Designing a nanobody against a Porphyromonas DUF4248 protein

The target is a DUF4248 domain-containing protein from Porphyromonas: MSELQFFKMVSPKGVRDTGVIPDKLPPLPEVLARNQGVKSTACLYFPDISPKSASRALRREIAGYPKLRTALEEVNWHPRKRSFTTLQLQLIVHYMGQPL

The starting binder is a nanobody (VHH): QVQLQESGGGLVQPGGSLRLSCTASESKFRIFSAGWYRQISGKERELVARIGGVGGPTDYSDSVKGRFTITRDNTKNTVYLQMNSLKRGDTAVYYCNAFLVSRDDVGDIWGQGTQVTVSS

Numbering runs sequentially along each chain. The binder sits across a largely helical surface, with Ser33 of CDR1, Arg50 of CDR2, and Phe99 and Asp108 of CDR3 gathered around target Arg60 and Glu61. Binder Phe32 and Val101 rest on target Phe46, while binder Arg30 and Asp59 form salt bridges with target Asp48 and Lys67. All structures and binding outcomes here come from computer prediction, not laboratory measurement.

Round 1 changes Glu26 to Phe in CDR1 and Asp105 to Glu in CDR3. The pair is predicted to be harmless but no help, so the starting design stays. The pose moves, but neither position holds a steady target contact before or after, which may explain the indifference.

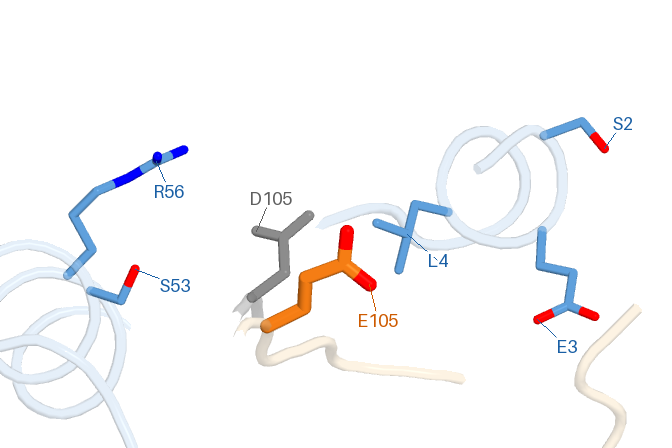
Asp105 to Glu near target Ser53 and Arg56, with the old side chain gray, the new one orange and target residues blue. Throughout, dashed lines are the polar contacts of just the one model drawn; the description keeps to bonds found in a majority of the models.

Round 2 changes Phe32 to Tyr in CDR1. The predicted effect is positive, and this becomes the running best. The ring keeps its packing against target Phe46 and Glu61 and now reaches Met96, while binder Asp59 gains a hydrogen bond to target Tyr65. The hydroxyl probably extends the ring's reach while suiting a partly polar patch.

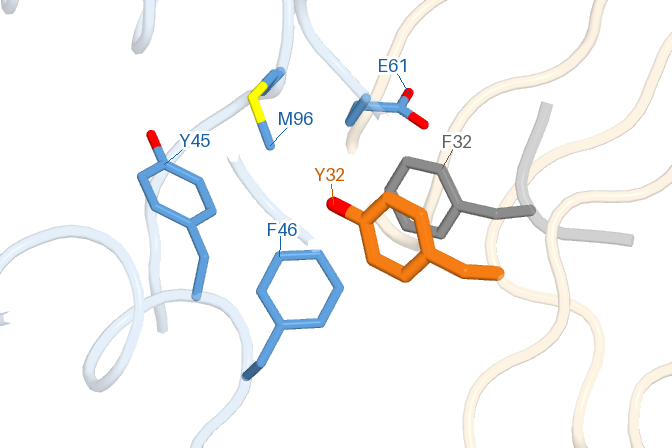
Phe32 to Tyr beside target Phe46, Glu61 and Met96.

Round 3 changes Gly56 to Asn in CDR2, giving a poorer predicted binder. Glycine grazes target Met96 and Gly97, whereas asparagine finds no steady partner. The pose shifts, costing binder Pro57 its contact with target Tyr95 and Asp59 its new hydrogen bond. The loop may need glycine's small size or backbone freedom.

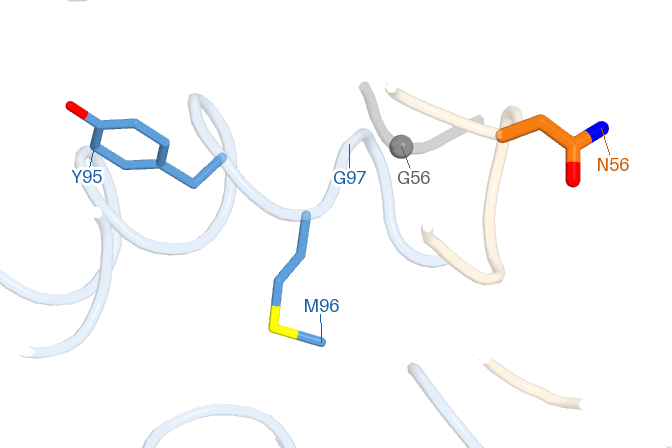
Gly56 to Asn near target Tyr95, Met96 and Gly97.

Round 4 changes Gly56 to Tyr and, in CDR3, Asp104 to Glu. The variant is predicted to bind far worse. Tyrosine lies against target Met96 and Gly97, but the binder shifts and position 104 loses its backbone hydrogen bond to target Ser53. Either change could be responsible, and added packing does not ensure a better design.

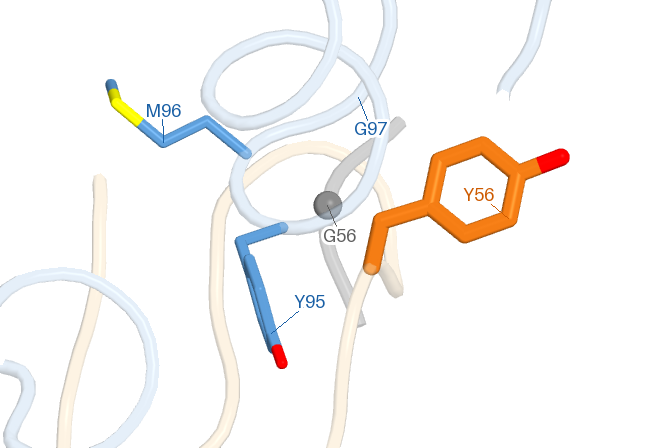
Gly56 to Tyr near target Tyr95, Met96 and Gly97.

Round 5 changes Arg50 to His in CDR2. The result is inferior by the score. Histidine still touches target Tyr65, but the salt bridge to target Glu61 becomes a hydrogen bond. A shorter, mostly neutral side chain is probably a weaker partner for that carboxylate.

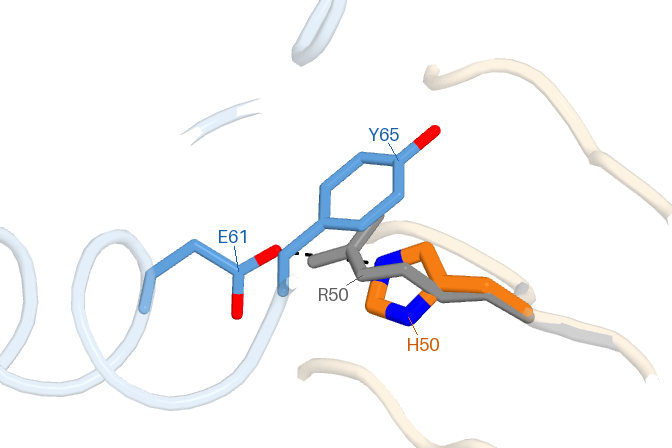
Arg50 to His beside target Glu61 and Tyr65, with the old binder laid onto the new pose.

Round 6 changes Tyr32 to Asp, which is predicted to be harmful. Aspartate keeps contact with target Phe46 but loses Met96 and puts a negative charge near Glu61, and the pose moves. Lost packing and repulsion are both plausible causes.

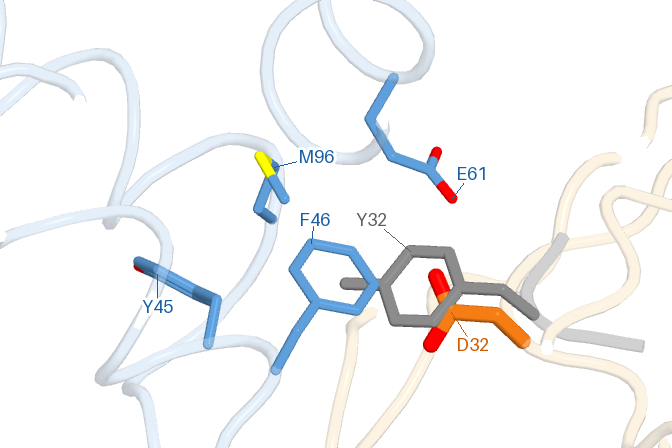
Tyr32 to Asp beside target Phe46, Glu61 and Met96.

Round 7 changes Ser33 to Arg in CDR1. The predicted effect is strongly negative. A hydrogen bond to target Glu61 becomes a salt bridge, which looks favorable, so the contacts do not explain the loss. Arginine may simply be too large here.

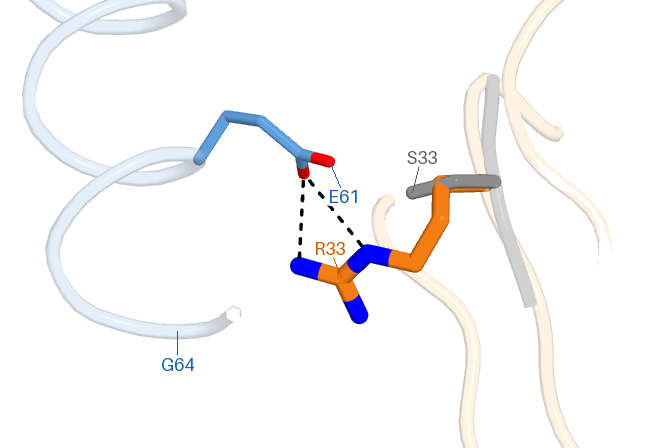
Ser33 to Arg near target Glu61 and Gly64, with the old binder laid onto the new pose.

Round 8 changes Gly56 to Phe and, in CDR3, Phe99 to Tyr, producing a much poorer predicted binder. Phe99 had rested on target Ala57, Arg60 and Glu61, but the variant cannot be placed reliably. Crowding at either position is possible.

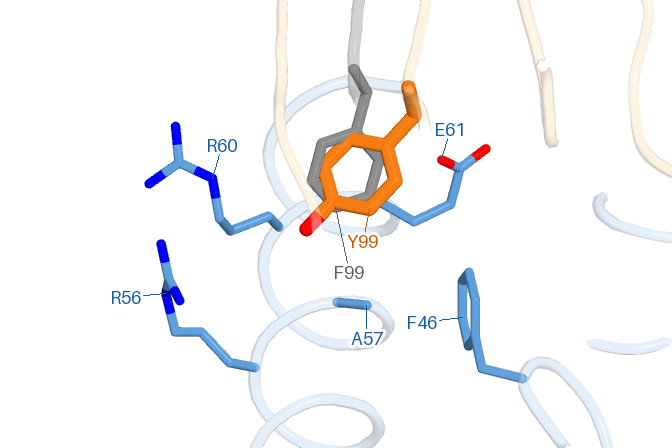
Phe99 to Tyr near target Ala57, Arg60 and Glu61.

Round 9 changes Tyr32 to Asp and, in CDR3, Arg103 to Lys. This design is predicted to bind worse. Aspartate again sits near the like charge of target Glu61, and position 103 gives up its backbone hydrogen bond with target Ser50 for glancing contact. Since Asp32 is unfavorable alone, the lysine's share is unclear.

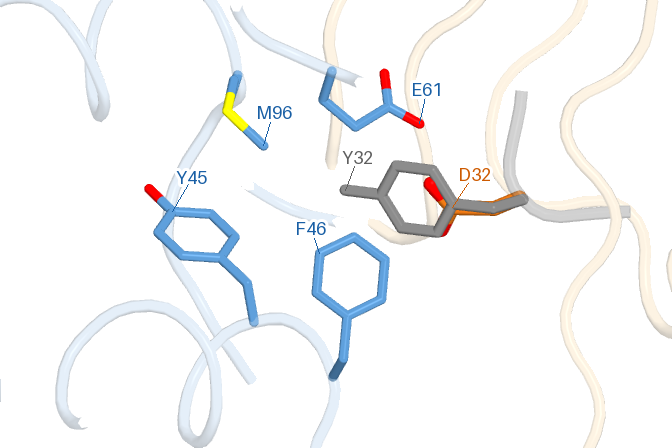
Tyr32 to Asp near target Tyr45, Phe46, Glu61 and Met96.

Round 10 changes Tyr32 to Arg and Ser33 to Tyr. Together they are predicted to be very harmful. No dependable pose emerges, so there are no new contacts to read. Removing the ring beside target Phe46 and enlarging the partner of target Glu61 could each disrupt the fit.

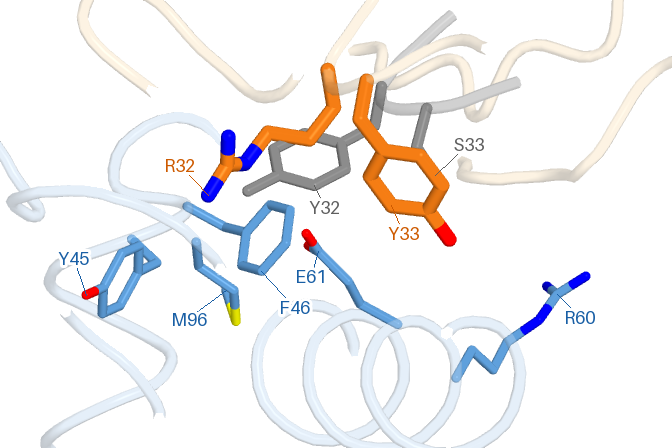
Tyr32 to Arg and Ser33 to Tyr near target Phe46, Arg60, Glu61 and Met96.

Round 11 changes Phe99 to Leu and Val106 to Ser, both in CDR3. The variant is superior by the score and becomes the running best. Leucine keeps contact with target Arg60 and Glu61 and trades Ala57 for Phe46. Serine stays against target Ala57 and, unlike valine, can hydrogen bond to Arg60, though packing on Arg56 is lost. Smaller side chains may seat the loop more comfortably, but the two share the credit.

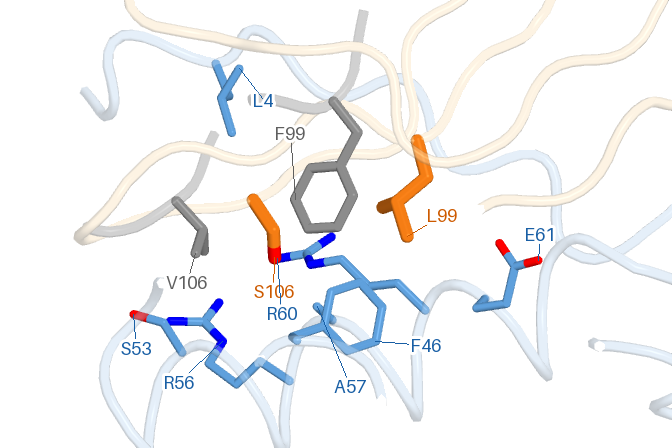
Phe99 to Leu and Val106 to Ser near target Phe46, Arg56, Ala57, Arg60 and Glu61.

Round 12 changes Tyr32 to Leu and, in CDR2, Pro57 to Arg. The predicted effect is heavily negative. Leucine retains target Phe46 but loses Glu61 and Met96. Where proline lay on target Tyr95 and Met96, arginine lies on Met96 and Gly97 and hydrogen bonds to the His94 backbone. Binder Leu99 and Val101 also leave target Phe46, suggesting that the hydrophobic cluster loosens.

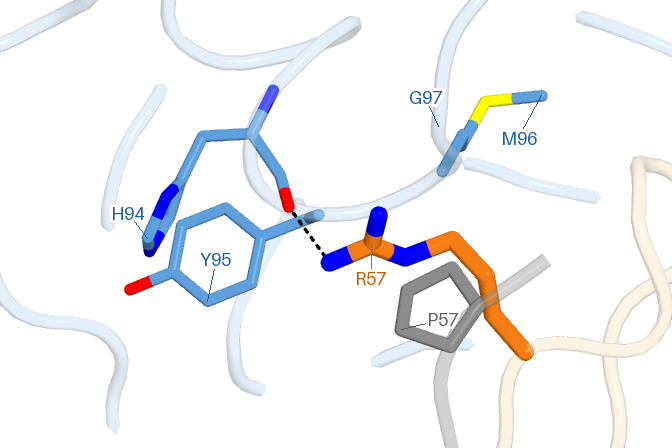
Pro57 to Arg near target His94, Tyr95, Met96 and Gly97.

Round 13 changes Pro57 to Arg and, in CDR3, Ser102 to Gly. This is a better predicted binder, and both changes join the running best. In a shifted pose, arginine stretches along target His94 and Tyr95. Serine had only brushed target Ile49, whereas glycine makes a backbone hydrogen bond to target Ser53, as does binder Asp105. Glycine's flexibility may let the loop settle, though neither change is tested alone. Arg57 is evidently acceptable here, which points toward Leu32 as the problem in round 12.

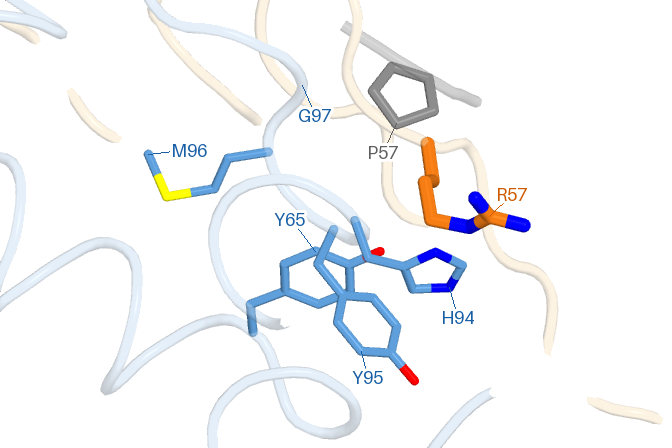
Pro57 to Arg beside target Tyr65, His94, Tyr95 and Met96.

Round 14 changes Tyr32 to Phe and Arg50 to Phe. The design is far inferior by the score. Position 32 loses target Met96, and Phe50 rests on target Gly64 and Tyr65 but cannot form the salt bridge to Glu61. The pose shifts too. This agrees with rounds 2 and 5, which favor tyrosine and arginine at these positions.

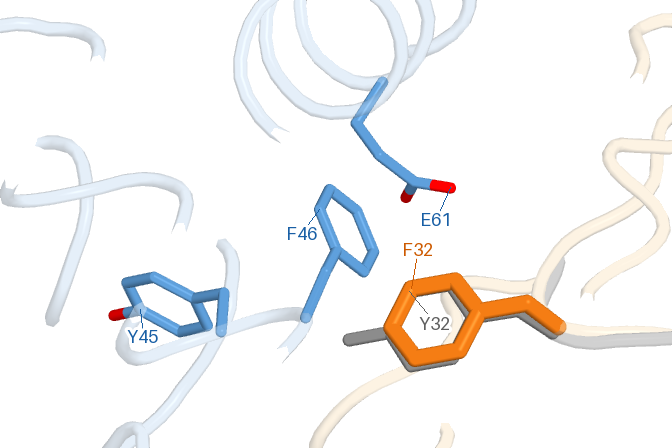
Tyr32 to Phe near target Tyr45, Phe46 and Glu61, with the old binder laid onto the new pose.

Round 15 changes Tyr32 to Lys, and the variant is predicted to bind much worse. Its placement on the target is uncertain. Although target Glu61 is nearby, a positive charge apparently cannot substitute for a ring spanning Phe46, Glu61 and Met96.

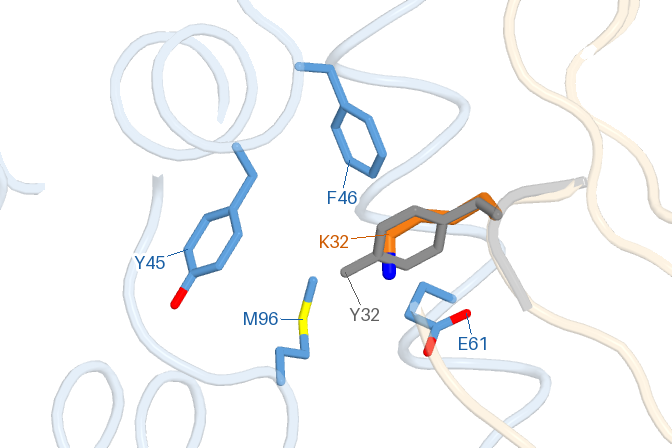
Tyr32 to Lys near target Phe46, Glu61 and Met96, with the variant laid onto the earlier design's pose.

Round 16 changes Ser33 to Phe and Gly102 to Ser. The predicted effect is sharply negative, and no trustworthy pose results. Phenylalanine's side chain cannot hydrogen bond to target Glu61, and serine may disturb the backbone contact with target Ser53. Earlier designs dock with Ser102, so bulk at 33 is the likelier cause.

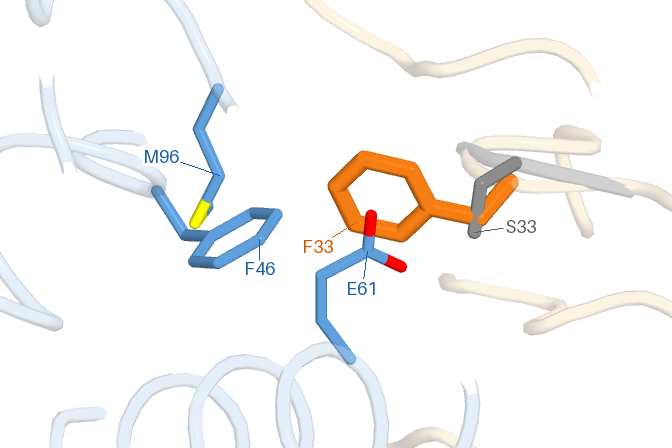
Ser33 to Phe near target Phe46, Glu61 and Met96, with the variant laid onto the earlier design's pose.

Round 17 changes Arg50 to Lys and Leu99 to Met, yielding a far poorer predicted binder. The model cannot settle on a pose. The changes preserve charge and hydrophobicity respectively, but both original residues touch target Glu61, where exact shape may matter.

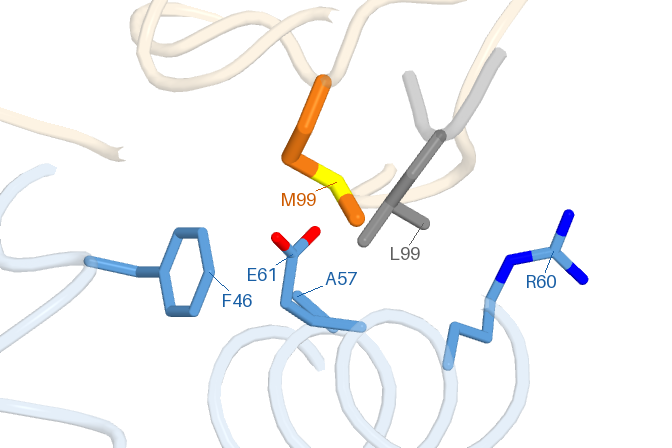
Leu99 to Met near target Phe46, Ala57, Arg60 and Glu61.

Round 18 changes Tyr32 to Phe and, in CDR2, Gly55 to Leu. The pair is predicted to be severely harmful. Phenylalanine keeps tyrosine's packing partners, while leucine, like glycine, only skims target Met96. Elsewhere, binder Arg30 loses its salt bridge to target Asp48 and Arg103 its backbone bond with target Ser50. The larger residue may rearrange the loops, but the missing hydroxyl could also contribute.

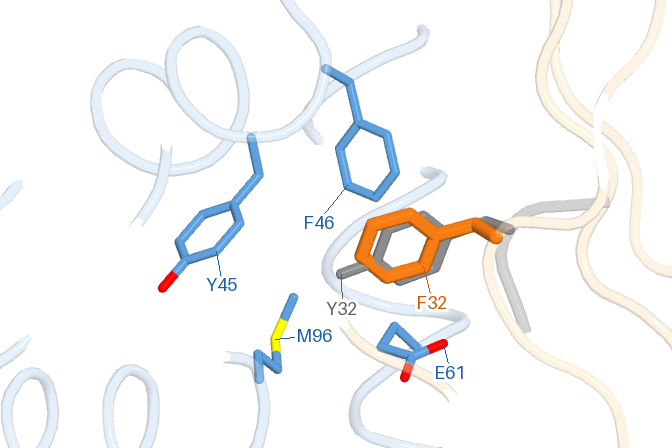
Tyr32 to Phe beside target Tyr45, Phe46, Glu61 and Met96.

The overall best is the round 13 design, carrying Tyr32, Arg57, Leu99, Gly102 and Ser106. It has a confidently modelled interface and is predicted to bind far better than the start: QVQLQESGGGLVQPGGSLRLSCTASESKFRIYSAGWYRQISGKERELVARIGGVGGRTDYSDSVKGRFTITRDNTKNTVYLQMNSLKRGDTAVYYCNALLVGRDDSGDIWGQGTQVTVSS

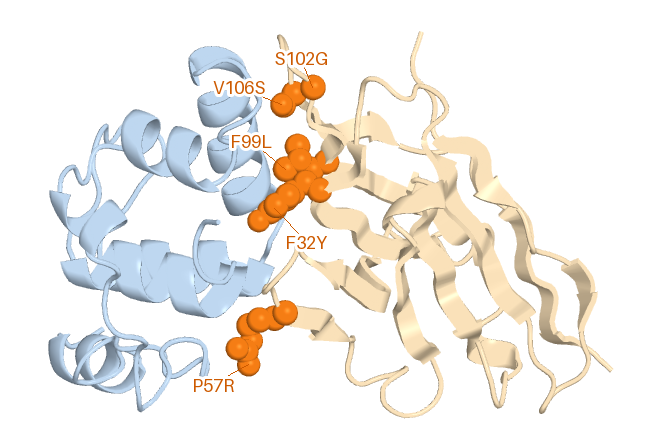
The final complex, with the target pale blue, the binder pale orange and the side chains that differ from the start as orange spheres.

The predictions favor a binder that surrounds target Glu61 with tyrosine at 32, which also covers target Phe46 and Met96, a small hydrogen-bonding serine at 33, and arginine at 50 for the salt bridge. In CDR3 they favor Leu99 together with Ser106, against target Ala57, and Gly102, whose backbone meets target Ser53, in combination with CDR2's Arg57 on target His94 and Tyr95. Salt bridges from binder Arg30, Asp59, Asp105 and Asp108 to target Asp48, Lys67, Arg56 and Arg60 complete the modelled interface, though their individual value is not established. The predictions argue against charged or aliphatic residues at 32, bulk at 33, replacing Arg50, and enlarging Gly56 or, less certainly, Gly55.